A binder at this site on a bacterial RNA-binding protein had to satisfy two kinds of chemistry. The target offered a helical face rich in alanine, leucine and other uncharged residues, alongside strands and helix positions bearing charges of both signs. Covering nonpolar surface is generally favorable, whereas taking water away from a charge has a cost. Every structure and binding effect described here was computed by a predictive model, and none was measured.

Target sequence: MTSENYLSQTRELAGVPVNVTSYKIGDRFYCHVSSVDPGATIARVEAASSAAAETLALGKAAARLSGKRG

Starting nanobody: QVQLVESGGGLVQPGGSLRLSCAASGSIVSLNLHGWYRQAPGKQRELVAHIIRNGFKVYADSVKGRFTISRDNAKNTVYLQMNSLKPEDTAVYYCNEEKVDDVDGDGFDDVIDSSWGQGTQVTVSS

Residues were numbered sequentially along each chain, without an antibody numbering scheme. Each candidate carried substitutions in the nanobody and was compared with the parent, the best design up to that point.

## Candidate 1: F56V

F56V, in CDR2, was predicted to bind far worse. The phenylalanine had rested against target L13, L58, G59 and A62, and the valine variant could not be placed reliably. Glycine leaves room on a helix for a flat ring, and valine was probably too short to fill it.

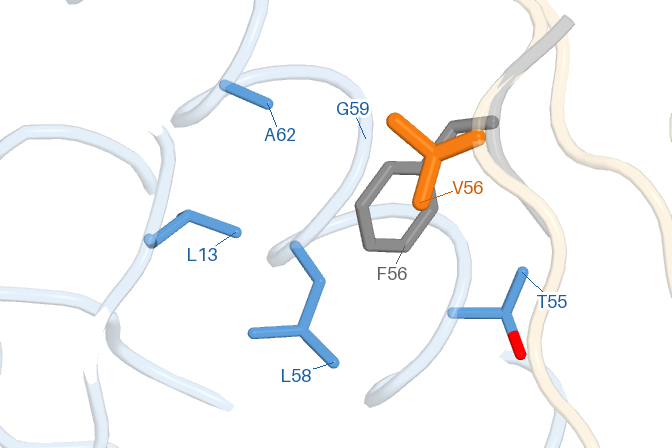
F56V overlaid on the parent's pose, with the old side chain gray, the new one orange, and target L13, T55, L58, G59 and A62 blue. Throughout, dashed lines are the polar contacts of just the one model drawn; the discussion ignores those that don't recur across predictions.

## Candidate 2: D104Y and F108W

Together, D104Y and F108W in CDR3 ranked about level with the parent and were not kept. Y104 grazed target K60, where aspartate had lacked a steady partner. W108 retained target Y30, R44 and V45 but lost H32 and E46, so the larger ring brought no broader coverage.

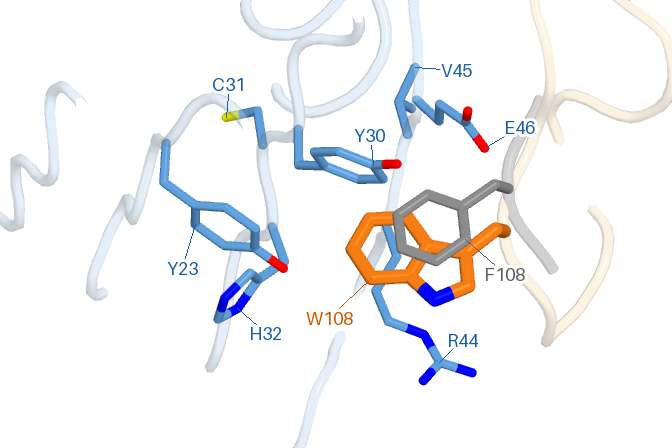
F108W beside target Y30, H32, R44, V45 and E46.

## Candidate 3: L33R and V100P

L33R in CDR1 with V100P in CDR3 was predicted to diminish binding sharply. L33 had covered target A52, T55 and L56, and V100 had also met L56. No dependable complex emerged. A charge on nonpolar surface, a proline constraining the loop, or both could have been responsible.

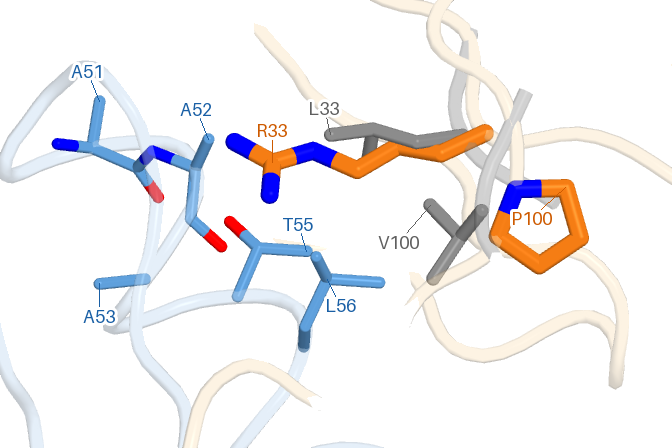
L33R and V100P overlaid on the parent's pose near target A52, T55 and L56.

## Candidate 4: V100I

V100I left predicted binding essentially unchanged. Isoleucine leaned on target L56 just as valine had, and its extra carbon found no new partner. Valine stayed.

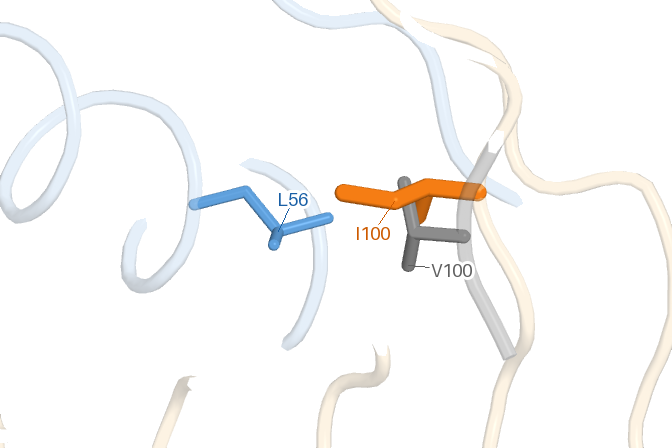
V100I beside target L56.

## Candidate 5: I52N

With I52N in CDR2, the candidate ranked far worse. Isoleucine had sat over target G59, while the variant's placement was uncertain. An amide probably suited this close approach to the helix poorly, since it needs hydrogen bonds to repay the loss of water.

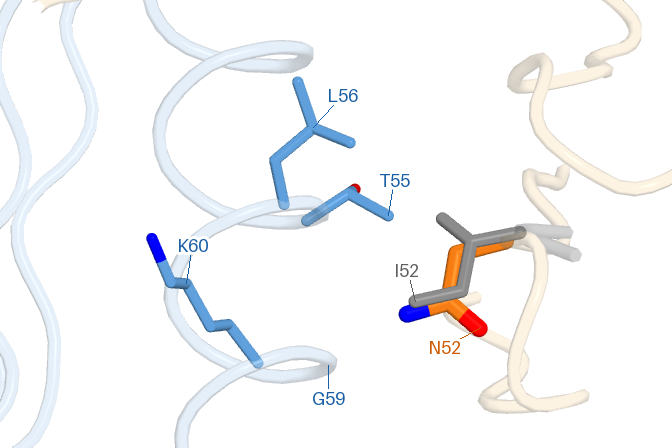
I52N superimposed on the parent's pose near target L56 and G59.

## Candidate 6: L33I

L33I was predicted to bind about as well as the parent, which was retained. Of leucine's target partners A52, T55 and L56, isoleucine kept only A52. The position apparently tolerated a different nonpolar shape.

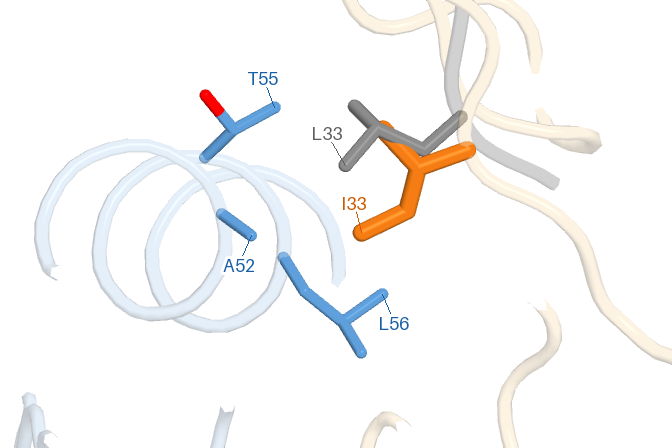
L33I facing target A52, T55 and L56.

## Candidate 7: V103D and F108R

The CDR3 pair V103D and F108R was predicted to boost binding, and this candidate became the parent. R108 traded the ring's packing on the target strands for a salt bridge to target E46. D103 brushed target K60, whereas valine had made no lasting contact. Both new charges approached opposite ones, but neither substitution could be credited alone.

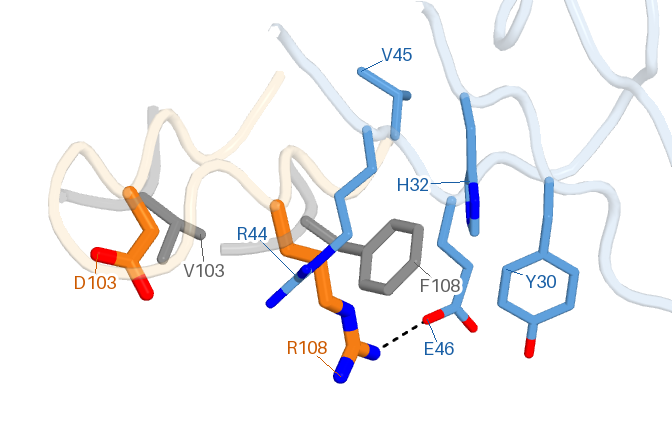
F108R and V103D with target Y30, R44, V45 and E46.

## Candidate 8: V100M and D103P

Combining V100M with D103P gave a far worse ranking. In the parent, V100 met target L56 and D103 lightly touched target K60, but the variant had no trustworthy pose. Methionine's length or proline's rigid backbone may have disturbed CDR3.

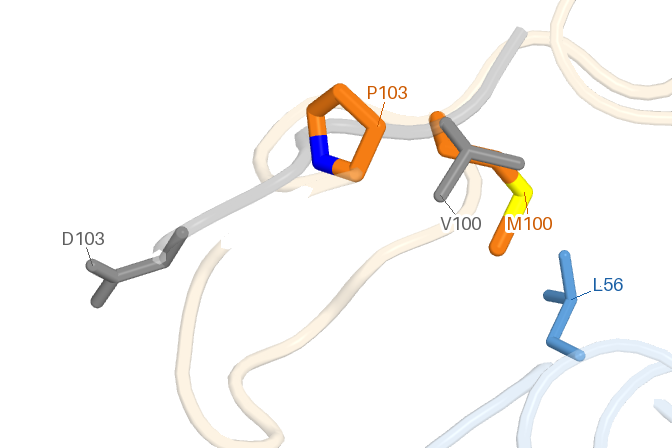
V100M and D103P with target L56.

## Candidate 9: F56I

F56I was predicted to diminish binding greatly. Without the ring against target L13, L58, G59 and A62, no convincing arrangement was found. Isoleucine is strongly hydrophobic, so this position seemed to require reach or flatness as well.

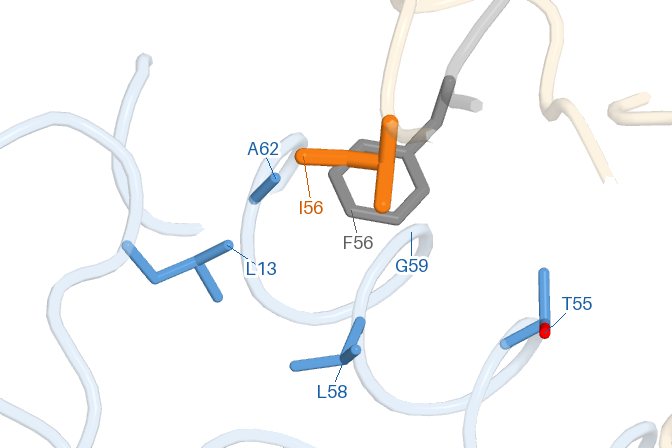
F56I near target L13, L58, G59 and A62.

## Candidate 10: R108G

R108G ranked about the same and was not carried forward. Glycine only skimmed target R44, the salt bridge to target E46 vanished, and binder D109 left target V45. That bridge therefore looked dispensable, a caution against crediting it for the earlier gain.

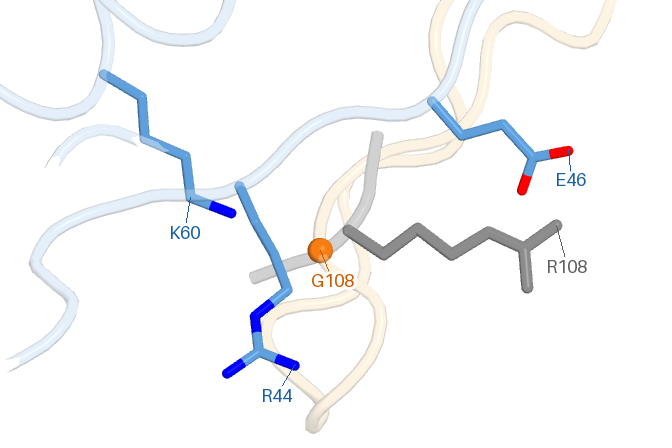
R108G with target R44, E46 and K60.

## Candidate 11: N32S and N54F

The candidate bearing N32S in CDR1 and N54F in CDR2 was predicted to bind far worse. N32 had no regular target partner, while N54 lay lightly against target G59 and A63. The variant could not be positioned with confidence. Crowding by the new ring was plausible, although an effect of serine on loop shape could not be excluded.

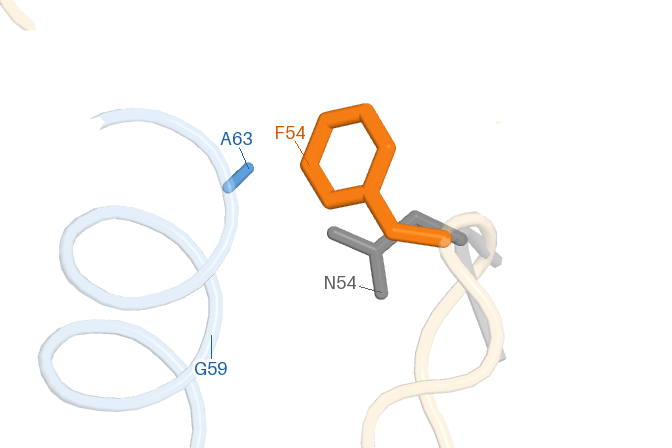
N54F beside target G59 and A63.

## Candidate 12: D104N

D104N made little difference to the ranking, and the parent stood. A faint contact with target R64 disappeared. Elsewhere, binder R108 settled against target R44 and V45, D109 exchanged packing on V45 for a backbone hydrogen bond to R44, and binder D110 lost its salt bridge to target R28. These shifts may have cancelled out.

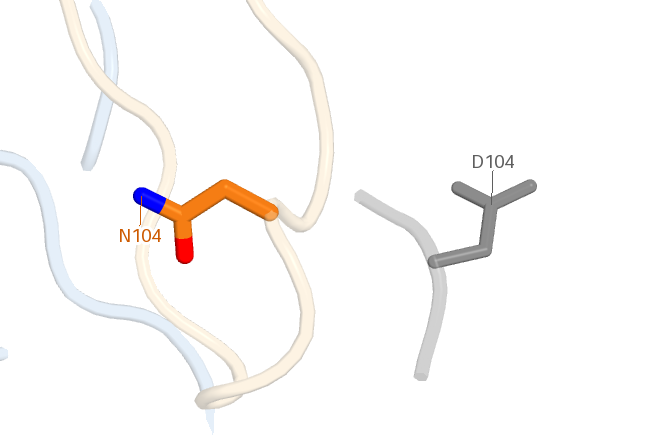
D104N with the parent overlaid on the new pose and no target residue near enough to draw.

## Candidate 13: F56S

F56S ranked far worse. Small, polar serine replaced the ring that had covered target L13, L58, G59 and A62, and the binding geometry became uncertain. Like valine and isoleucine, it presumably could not supply that broad surface.

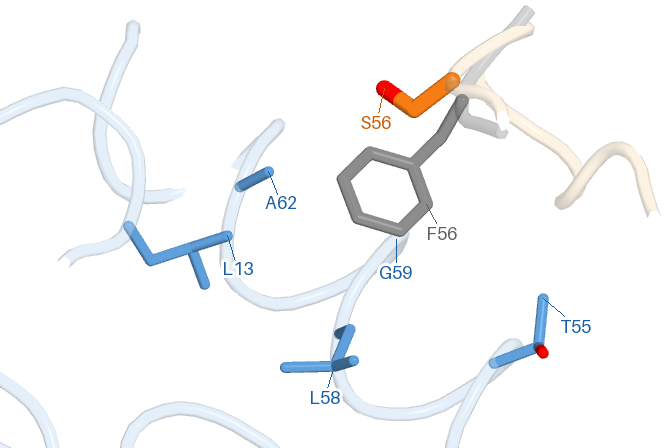
F56S overlaid on the parent's pose near target L13, L58, G59 and A62.

## Candidate 14: D102Q

D102Q in CDR3 was predicted to boost binding greatly and was carried forward. Although D102 had paired with target K60 in the starting design, it had no steady contact in the parent, and glutamine made none either.

Instead, the backbones of binder D104 and G105 gained hydrogen bonds to target R64, and binder I52 reached target L56. Binder F56 and D109 lost their packing on target L13 and V45, respectively. Removing a charge from this acidic loop may have let it settle differently, but direct contacts did not explain the gain.

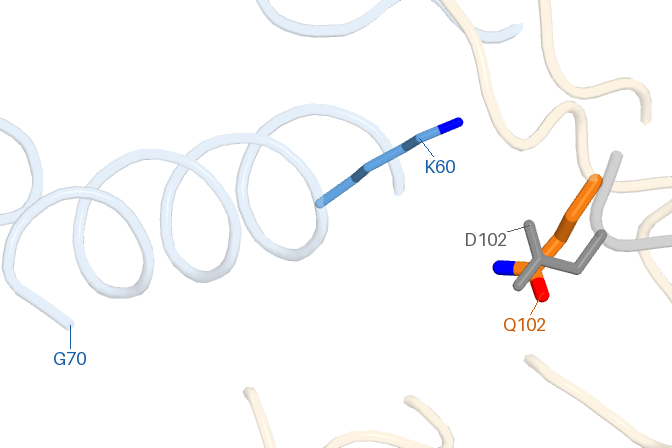
D102Q with target K60 and G70.

## Candidate 15: D110V

D110V in CDR3 was predicted to bind better, giving a new parent. Aspartate had formed a salt bridge with target R28 but also lay near the negative target E46. Valine packed against E46 instead. Relief of that repulsion, together with the new packing, probably outweighed the lost bridge.

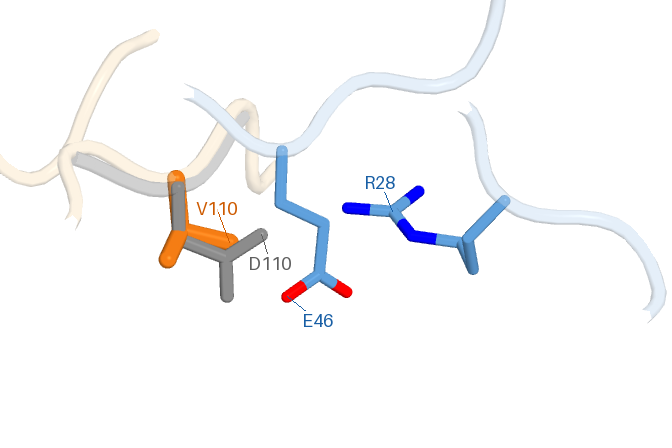
D110V beside target R28 and E46.

## Candidate 16: E98Y and R108L

E98Y and R108L, both in CDR3, together ranked worse. Tyrosine pressed on target A52, which glutamate had only grazed. Leucine kept arginine's packing on target Y30, R44, V45 and E46 without placing a positive charge near R44, and binder D109 regained target V45. These seemingly helpful contacts left the decline unexplained.

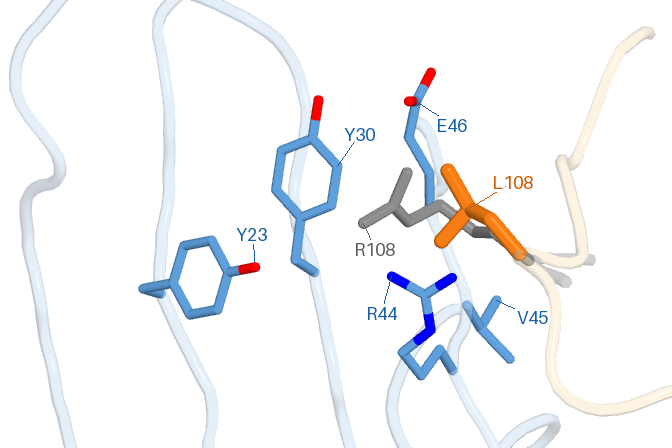
R108L against target Y30, R44, V45 and E46.

## Candidate 17: F56Y

Predicted binding held steady with F56Y, and phenylalanine was kept. Both rings covered target L58, G59 and A62. Set against valine, isoleucine and serine, this suggested that the aromatic ring was the feature that mattered.

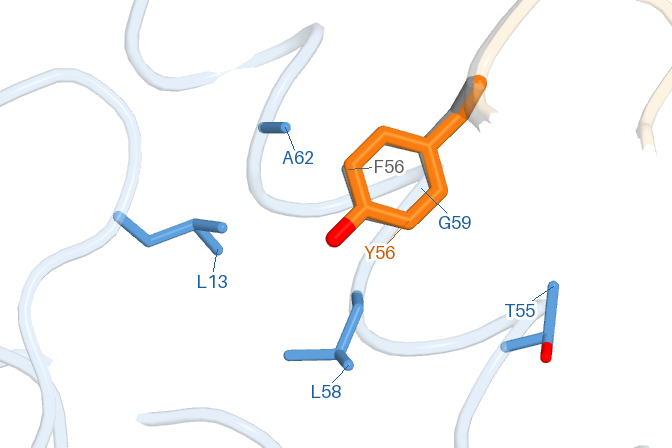
F56Y over target L58, G59 and A62.

## Candidate 18: D109N

D109N in CDR3 was predicted to bind far worse. Backbone hydrogen bonds with target R44 and E46 survived, but the salt bridge to target K60 became an ordinary hydrogen bond. New packing on target V45 and a bond from the binder's G107 backbone to K60 did not compensate. Because asparagine nearly matches aspartate in shape, the lost charge was the likely cause.

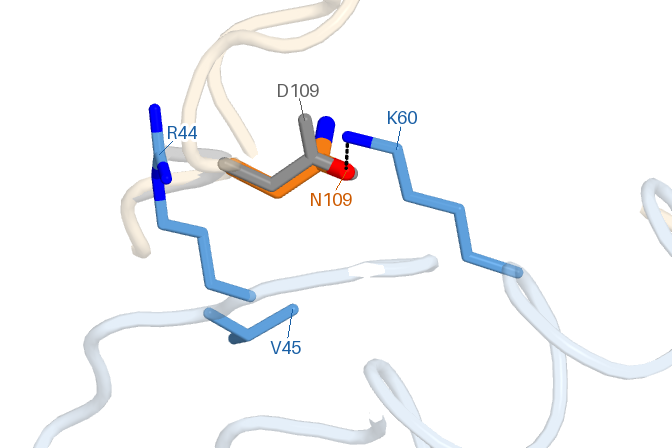
D109N with target R44, V45 and K60.

## Candidate 19: D109W and V110I

D109W with V110I was predicted to diminish binding. Tryptophan preserved the backbone pairing and lay against target L56 and K60 without a salt bridge, while isoleucine met target E46 as valine had. Binder residues 103 to 105 lost their backbone bonds to target K60 and R64, although binder D106 gained a salt bridge to target R44 and G107 a backbone bond to K60. The missing charge was again a suspect, though the paired substitutions prevented a firm assignment.

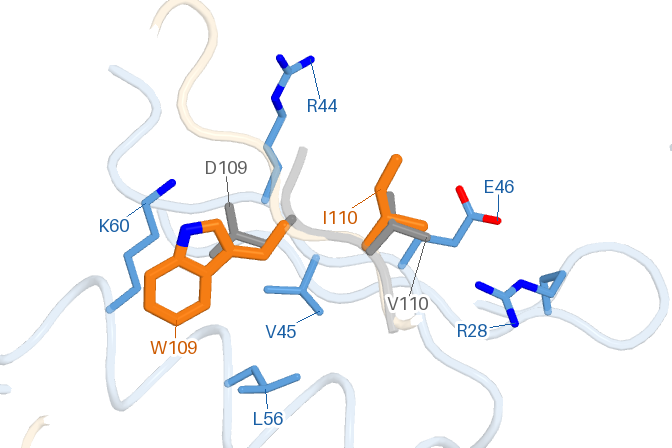
D109W and V110I among target R44, E46, L56 and K60.

## What the predictions favored

Candidate 15 was the best overall. It carried D102Q, V103D, F108R and D110V, ranked far better than the starting nanobody, and had a confidently predicted interface.

Final sequence: QVQLVESGGGLVQPGGSLRLSCAASGSIVSLNLHGWYRQAPGKQRELVAHIIRNGFKVYADSVKGRFTISRDNAKNTVYLQMNSLKPEDTAVYYCNEEKVDQDDGDGRDVVIDSSWGQGTQVTVSS

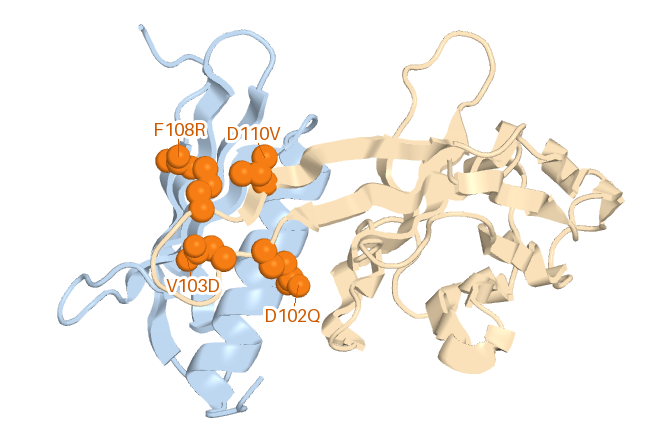
The final complex, with the target pale blue, the binder pale orange and the substituted side chains as orange spheres.

Against the target helix, the predictions favored an aromatic ring, phenylalanine or tyrosine, at binder position 56 and nonpolar isoleucine at 52. Leucine or isoleucine served at 33, and valine or isoleucine at 100. Binder H50 and N54 supplied hydrogen bonds, though neither was tested alone. Smaller side chains at 56 and an amide at 52 were choices to avoid, as were the pairs that introduced R33, F54 or a CDR3 proline.

Along the target strands, the favored CDR3 paired its backbone with target R44 and E46, and charge mattered position by position. The predictions preferred aspartate at 109 opposite target K60, neutral glutamine at 102, and nonpolar valine at 110 in place of an acid beside target E46, while position 108 tolerated even the loss of its side chain.